# Designing a minibinder for a DUF2442 protein

The target is a DUF2442 domain-containing protein from Verrucomicrobiales, possibly just one domain of it. Its binding site spans loops, short helices and strands, mixing acidic side chains with hydrophobic patches.

Target sequence: MSTTLDTTQPTLQDCEVACLRVTEDFRLSLRFRDGLVAELDFRDDLAEDHGPMSEPLRDPAYFAQVAIEDGVLVWPHGYDIDPVTLHTWARQGYIA

Starting binder, 90 residues: GPPPPHAHVMMGGLFVRFVFSPEEDALLVYIIRDRPLEELGLSEEDVREAVEEVRREFEPEIRRSPYDGEIWAEIRERMKEALERRRAAA

In silico complex, binder last:
Amino acid sequence: MSTTLDTTQPTLQDCEVACLRVTEDFRLSLRFRDGLVAELDFRDDLAEDHGPMSEPLRDPAYFAQVAIEDGVLVWPHGYDIDPVTLHTWARQGYIA
Amino acid sequence: GPPPPHAHVMMGGLFVRFVFSPEEDALLVYIIRDRPLEELGLSEEDVREAVEEVRREFEPEIRRSPYDGEIWAEIRERMKEALERRRAAA
Repeated sequence: MSTTLDTTQPTLQDCEVACLRVTEDFRLSLRFRDGLVAELDFRDDLAEDHGPMSEPLRDPAYFAQVAIEDGVLVWPHGYDIDPVTLHTWARQGYIA
Repeated sequence: GPPPPHAHVMMGGLFVRFVFSPEEDALLVYIIRDRPLEELGLSEEDVREAVEEVRREFEPEIRRSPYDGEIWAEIRERMKEALERRRAAA
């Protein structure tokens, strides 16, 4: 499917999140439209200071309220994660 | 430092990122696509008009309250609606 690009970069549709499951506190199992499956652990990332929009995610009960909105991970207070960045993290297996 | 406040919209092969820039005191919009807009049922004018509709409505609110997540959620929803309305009007 990606042979029309001269790189290994995923397409925008590839980066849409298709399935999501919260497996443990701060831990997400994700499947993307291109079939990529990964688990990402947000614990260390959320321990860092990322400003006011990400602060509510430090409560594990609130973190678990994440949803998929048209392929993008969103939280009820309005925070979202760039799906292209999320796909990169999923491919490498960690949040950097 | 903390990432700037943002909202992301995906529609089939079109990606729109809204970011508030304190330096420009403006709602910046970045548009990326991986296929011609006509394959998505949109024209360049459709996308430009949808972006301007959202920017006009929300830029003043974001200037006052850049970390208000309800506004960012509304930006996402309104952008999707604006694009879908224009796609459906074929």

All structures and binding outcomes here come from computation, not experiment. Each round mutates the working design, meaning the best binder so far.

## The third strand, second helix and tyrosine loop

Q: What does R33A do in the binder's third strand?

A: It gives a poorer predicted binder and is dropped. Arginine and alanine both only graze target L12, so direct contacts explain little. Binder E77 now sits near target E69, and their repulsion may contribute.

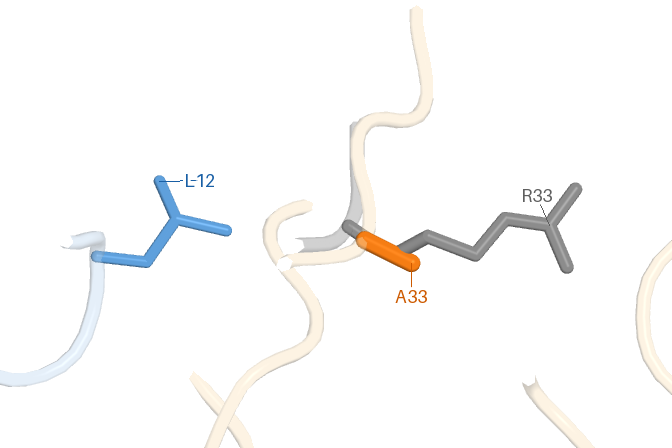
R33A beside target L12, with the old side chain gray, the new one orange and the target blue. The close-ups each come from a single predicted structure, whose polar contacts are dashed; the text counts only contacts that most of the models share.

Q: How does G69L+K80E, in the second helix, fare?

A: It is far less likely to bind, by the model, and is discarded. Binder K80 forms salt bridges with target E69 and D70, which glutamate would probably repel. Leucine also adds bulk where binder G69 skims target M53, H77 and G78. The variant cannot be placed reliably, and either mutation could be responsible.

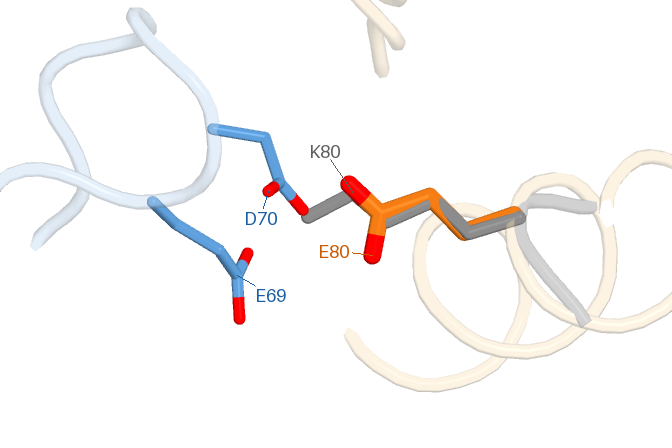
K80E, overlaid on the earlier pose, with target E69 and D70.

Q: What about A7H+Y67I, in the first strand and a loop?

A: The pair is predicted to be very damaging, leaving no dependable complex. In the working design, A7 brushes target D80 and Y67 rests against target P52 and M53. Aromatic rings suit proline and methionine, and branched isoleucine may cover them poorly, though its effect is not isolated.

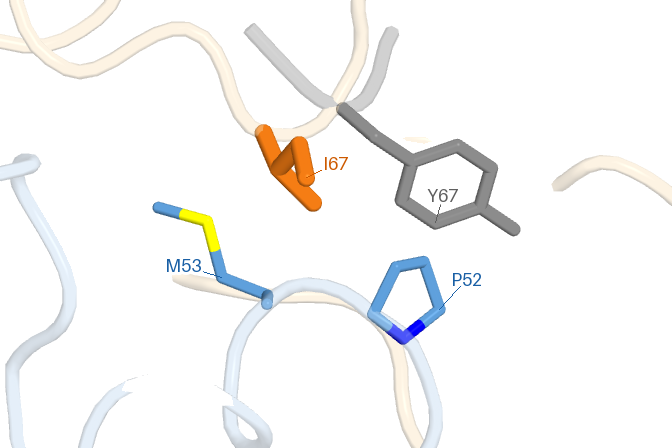
Y67I beside target P52 and M53.

Q: What happens with E70R+K80I in the second helix?

A: The modelled interaction gets much weaker, and its geometry becomes uncertain. Isoleucine cannot reproduce binder K80's salt bridges to target E69 and D70. The new arginine, at a position only skirting target H77, apparently offers no adequate substitute.

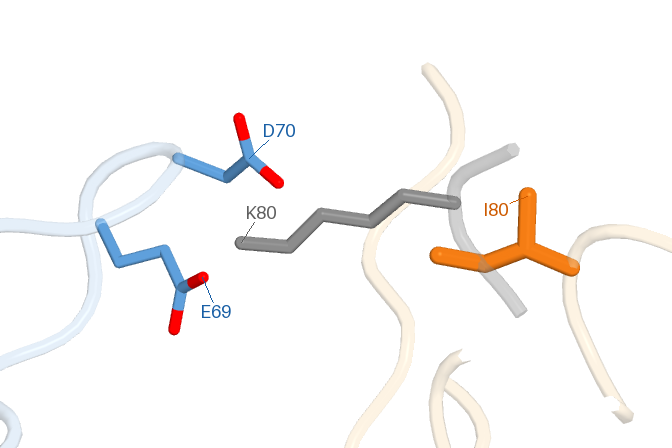
K80I facing target E69 and D70.

Q: How does a different pairing, A7I+Y67E, compare with the working design?

A: It is a far poorer predicted binder, with no settled placement. Glutamate replaces the ring lying against target P52 and M53 with a negative charge, plausibly a poor match for those nonpolar residues. Isoleucine near target D80 could also contribute.

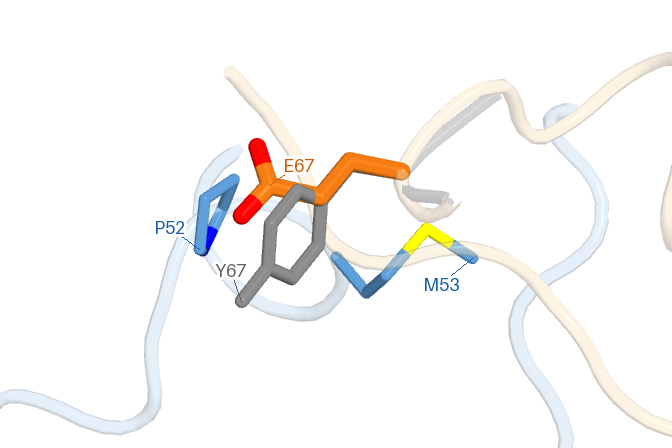
Y67E, superimposed on the earlier pose, with target P52 and M53.

## The sheet and its neighbours

Q: What follows from F15K+D34Y, in the second strand and a loop?

A: Binding becomes much less likely in the model, which finds no convincing arrangement. Binder F15 nestles against target L12, D82, P83 and V84, while binder D34 hydrogen-bonds to the backbone of target L12. Lysine might complement the acid in that patch, but probably sacrifices hydrophobic contact. The two effects cannot be separated here.

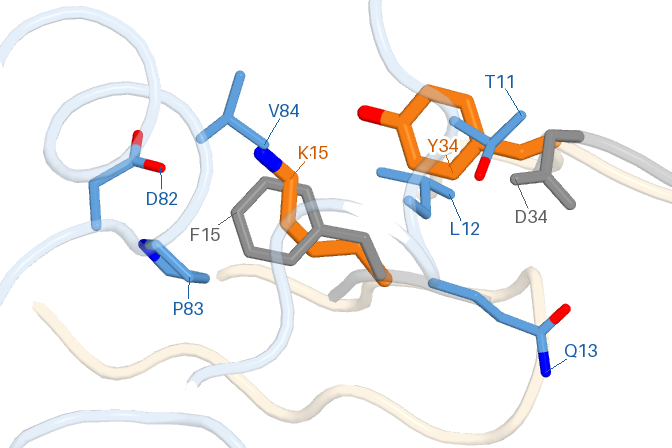
F15K+D34Y on the earlier pose, with target L12, D82, P83 and V84.

Q: And F15Y+A73R, in the second strand and second helix?

A: This is a far better predicted binder and becomes the working design. Tyrosine keeps the ring against target L12, D82 and V84, loses P83, and adds a hydrogen bond to D82. Arginine lies against target G78, which alanine scarcely reaches, and brings positive charge to an acidic surface.

Elsewhere, binder M10 and the backbone of binder G12 gain contacts with target E16, while binder R17 loses its salt bridge to target D82. Either mutation, or both, may supply the gain.

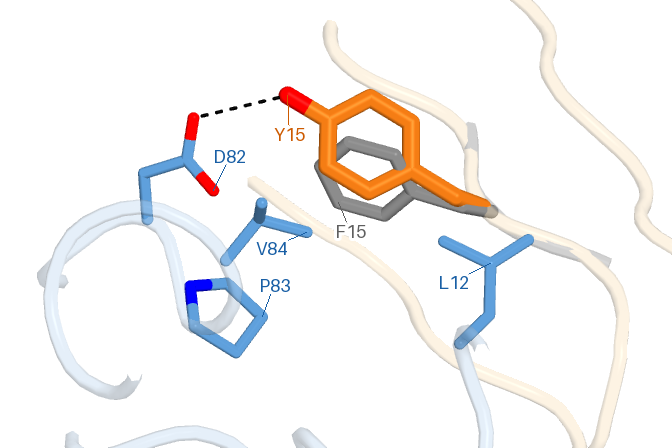
F15Y among target L12, D82, P83 and V84.

Q: What is the effect of H6G in the first strand?

A: It is predicted to be highly damaging and is rejected. Binder H6 leans on target D80 and hydrogen-bonds to both its side chain and its backbone. With glycine, no reliable complex emerges, perhaps because the side-chain contacts vanish and the strand becomes more flexible.

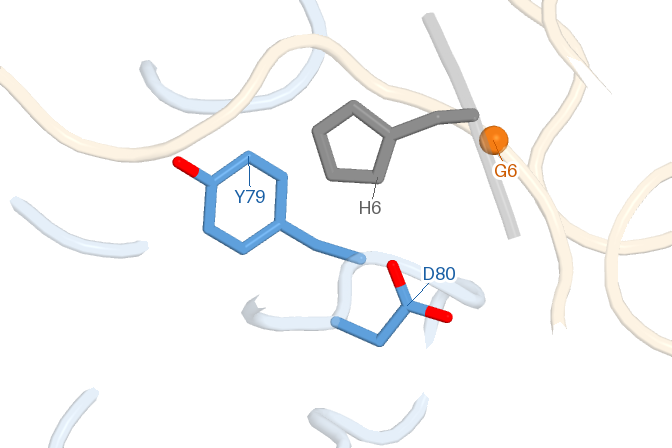
H6G beside target Y79 and D80.

Q: How does H8Q+R76E, spanning the first strand and second helix, turn out?

A: The modelled interaction weakens sharply, and the binder's position is unresolved. Binder H8 hydrogen-bonds to target D80 and touches D82 and P83. Binder R76 forms a salt bridge to that same D80, lies against target V74 and bonds to the backbone of target G78. Reversing its charge probably creates repulsion, though losing the histidine may matter too.

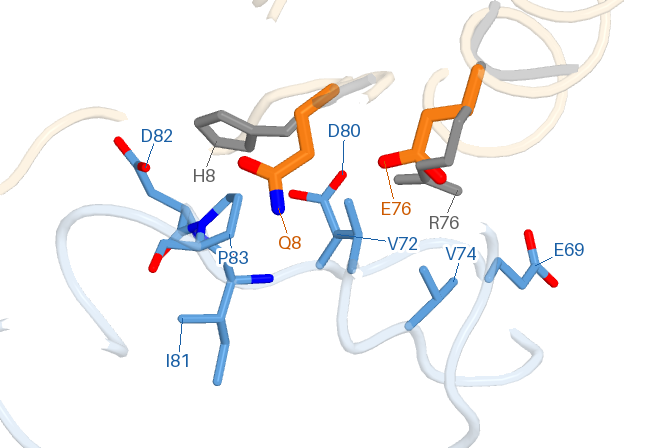
H8Q+R76E laid over the earlier pose, with target V74, D80, D82 and P83.

Q: What does the model make of H8F+R73Q?

A: It rates the variant far less likely to bind and cannot place it with confidence. Phenylalanine retains a ring but lacks the nitrogens that let histidine's side chain bond to target D80. Glutamine removes the positive charge beside target G78. Either loss could account for the result.

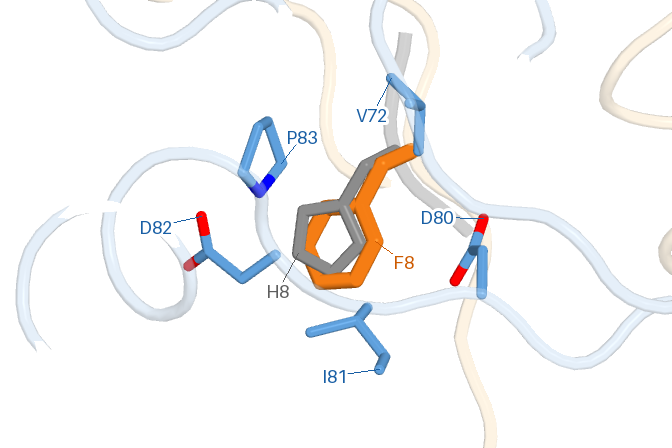
H8F with target V72, D80, I81, D82 and P83.

## The flanking loops and the helix's charged face

Q: What comes of G1F+Y67R, at the N-terminus and in the tyrosine loop?

A: The result is a much poorer predicted binder without a trustworthy pose. Binder G1 only brushes target H50, while binder Y67 rests on target P52. Isoleucine, glutamate and arginine at position 67 all accompany large losses, suggesting that the ring matters, but each comes with another mutation.

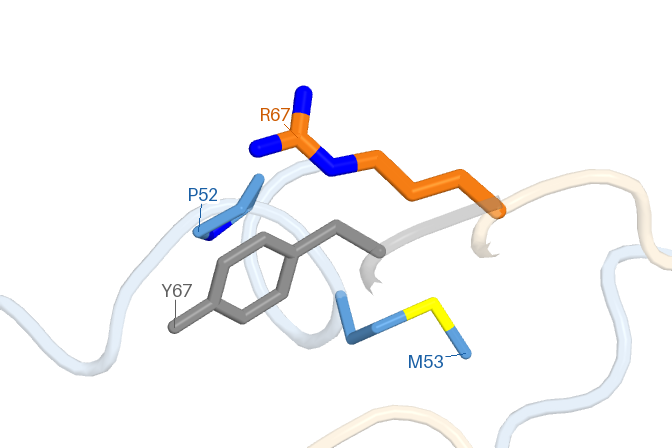
Y67R near target P52 and M53.

Q: Where does R35Q+K80A, in a loop and the second helix, lead?

A: It leads to a far weaker modelled interaction, with no clear binding mode. Binder R35 has only glancing contact with target T11 and Q13, so losing the lysine's salt bridges to target E69 and D70 seems the likelier cause. Both mutations, however, remove positive charge facing an acidic target.

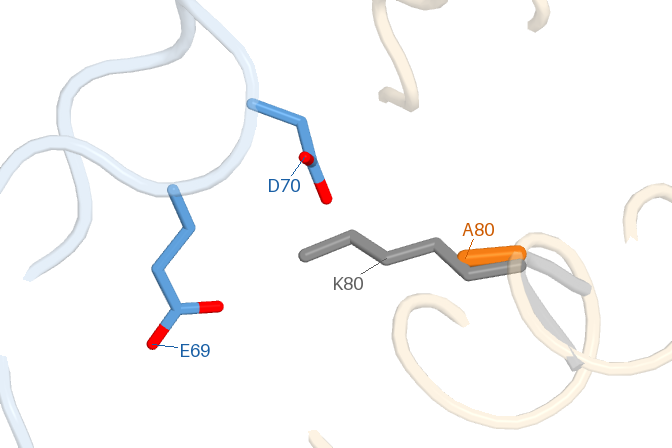
K80A, mapped onto the earlier pose, with target E69 and D70.

Q: What if the second helix takes R76E+K80P?

A: The combination is predicted to be severely damaging, and the complex is left undefined. It removes the side chains that pair with target D80, E69 and D70. Glutamate probably repels these acids, and proline, which lacks a backbone amide hydrogen, may distort the helix.

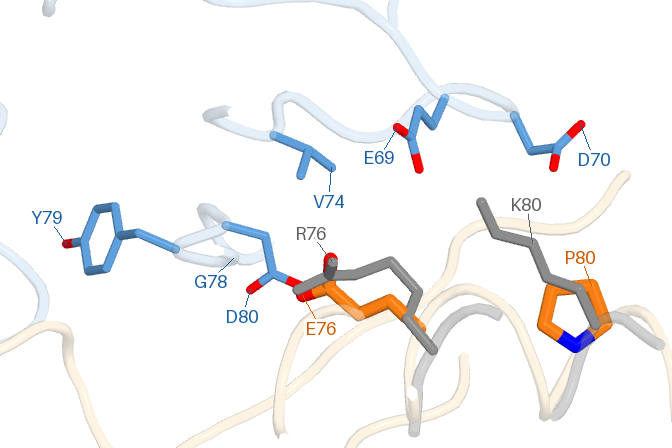
R76E+K80P on the earlier pose, with target E69, D70, V74, G78 and D80.

Q: What does the loop mutation D34Y do alone?

A: It makes the design far less likely to bind, by the model. Binder D34 fits against target L12 and hydrogen-bonds to its backbone. A short carboxylate suits a backbone amide, whereas tyrosine may be too large for that geometry, although no dependable pose confirms this.

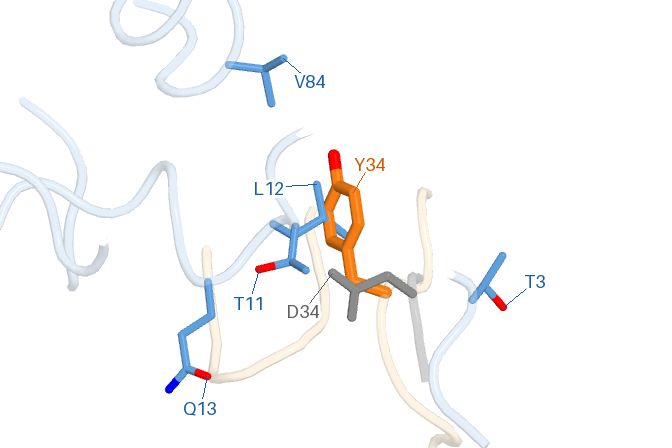
D34Y, overlaid on the earlier pose, near target T11, L12, Q13 and V84.

Q: How does E84R, further along the second helix, perform?

A: It is predicted to be advantageous and joins F15Y+A73R in the working design. Glutamate has no consistent partner on the target, whereas arginine forms a salt bridge with target D70. Extending the helix's positive face appears to outweigh a lost contact between binder W72 and target M53.

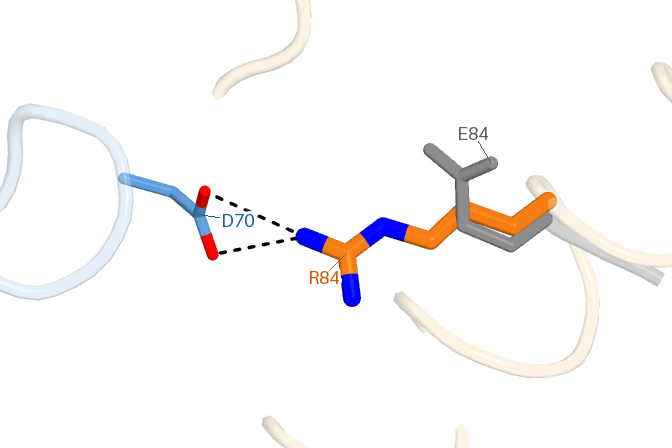
E84R beside target D70.

Q: What results from D34Y+G69Y, in a loop and the second helix?

A: The modelled interaction becomes much weaker, with no credible placement. The aspartate that contacts target T11 and L12 is gone, and a large ring replaces glycine near target M53, H77 and G78. D34Y alone already causes a large predicted loss, so this says little about G69Y.

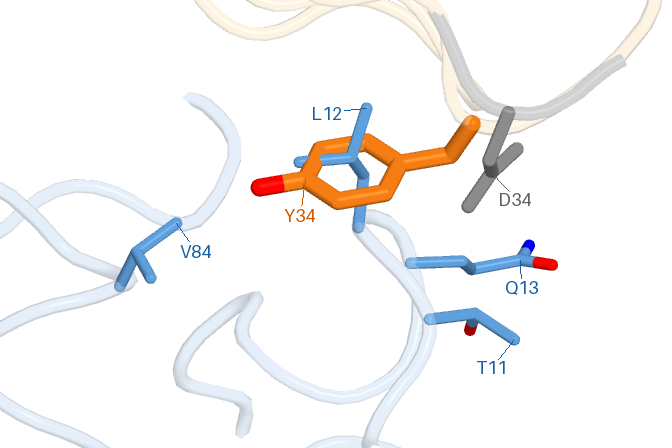
D34Y set on the earlier pose, with target T11, L12, Q13 and V84.

## The N-terminal loop and the strands facing target L12

Q: How does P3L+M10F, in the N-terminal loop and first strand, fare?

A: It is a far poorer predicted binder and is set aside. Leucine keeps contact with target H50 and adds a backbone-to-backbone hydrogen bond. Phenylalanine retains methionine's contacts with target L12, E16, V72 and P83, and also reaches C15 and G71.

Other contacts appear too, but binder G12 loses its hydrogen bonds to target Q13 and E16, and binder Y15 no longer presses against target D82. The rigid ring may shift the fit, although the contacts do not clearly explain so large a drop.

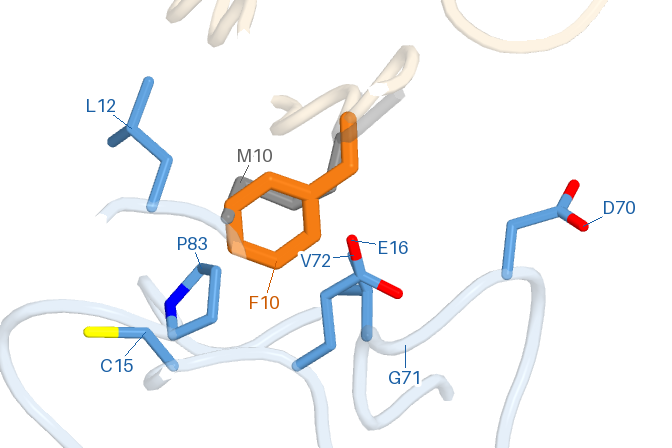
M10F among target L12, C15, E16, G71, V72 and P83.

Q: What about P3L+I32E, pairing that loop mutation with one in the third strand?

A: The variant is more likely to bind, by the model, and both mutations are kept. Leucine again bonds to the backbone of target H50, plausibly through the amide hydrogen that proline lacks. Glutamate gives up most of isoleucine's contact with target L12, while binder D34 gains a bond to the backbone of target Q13.

Binder G12 loses the same bonds as in the previous round, so their loss alone is unlikely to explain that drop. Suspicion falls on M10F, though none of these mutations is tested singly.

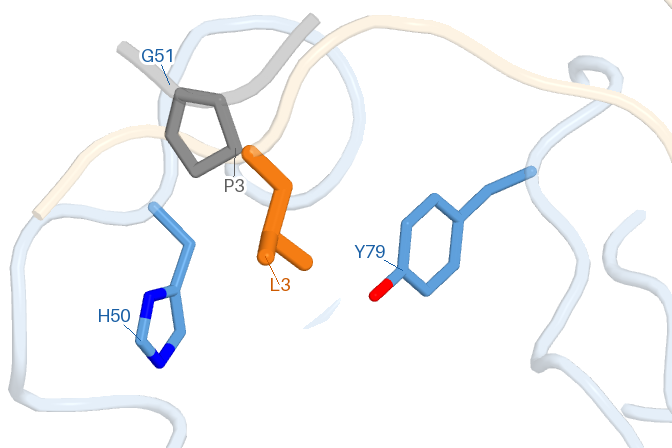
P3L with target H50, G51 and Y79.

## The whole interface

The best design carries P3L+F15Y+I32E+A73R+E84R. It is a far better predicted binder than the start, with a confidently modelled interface.

Final sequence: GPLPPHAHVMMGGLYVRFVFSPEEDALLVYIERDRPLEELGLSEEDVREAVEEVRREFEPEIRRSPYDGEIWREIRERMKEALRRRRAAA

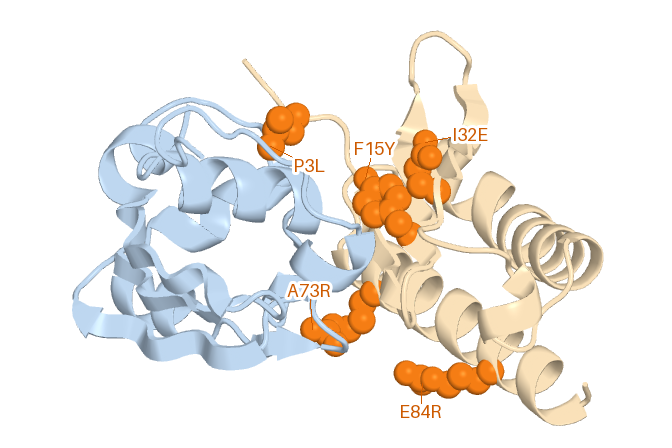
The final complex, with the target pale blue, the binder pale orange and side chains that differ from the start as orange spheres.

The predictions favor a positive helix face against this target's acids. Binder R76 pairs with target D80, binder K80 with target E69 and D70, and binder R84 with target D70. In the final complex, binder R73 also reaches target E69 and the backbone of target W75 and P76.

On the binder's sheet, they favor hydrogen-bonding H6 and H8 at target D80, flexible, nonpolar M10 against target L12, V72 and P83, and aromatic Y15 bonding to target D82. In its loops, they favor compact D34 at the backbone of target L12 and Q13, the Y67 ring on target P52, and L3 with its backbone available to target H50.

The clearest mutations to avoid are H6G and D34Y, each predicted to be very damaging alone, and to a lesser degree R33A. Paired mutations also argue, less directly, against removing the positive charge at binder positions 76 and 80, replacing H8 or Y67, or putting phenylalanine at position 10.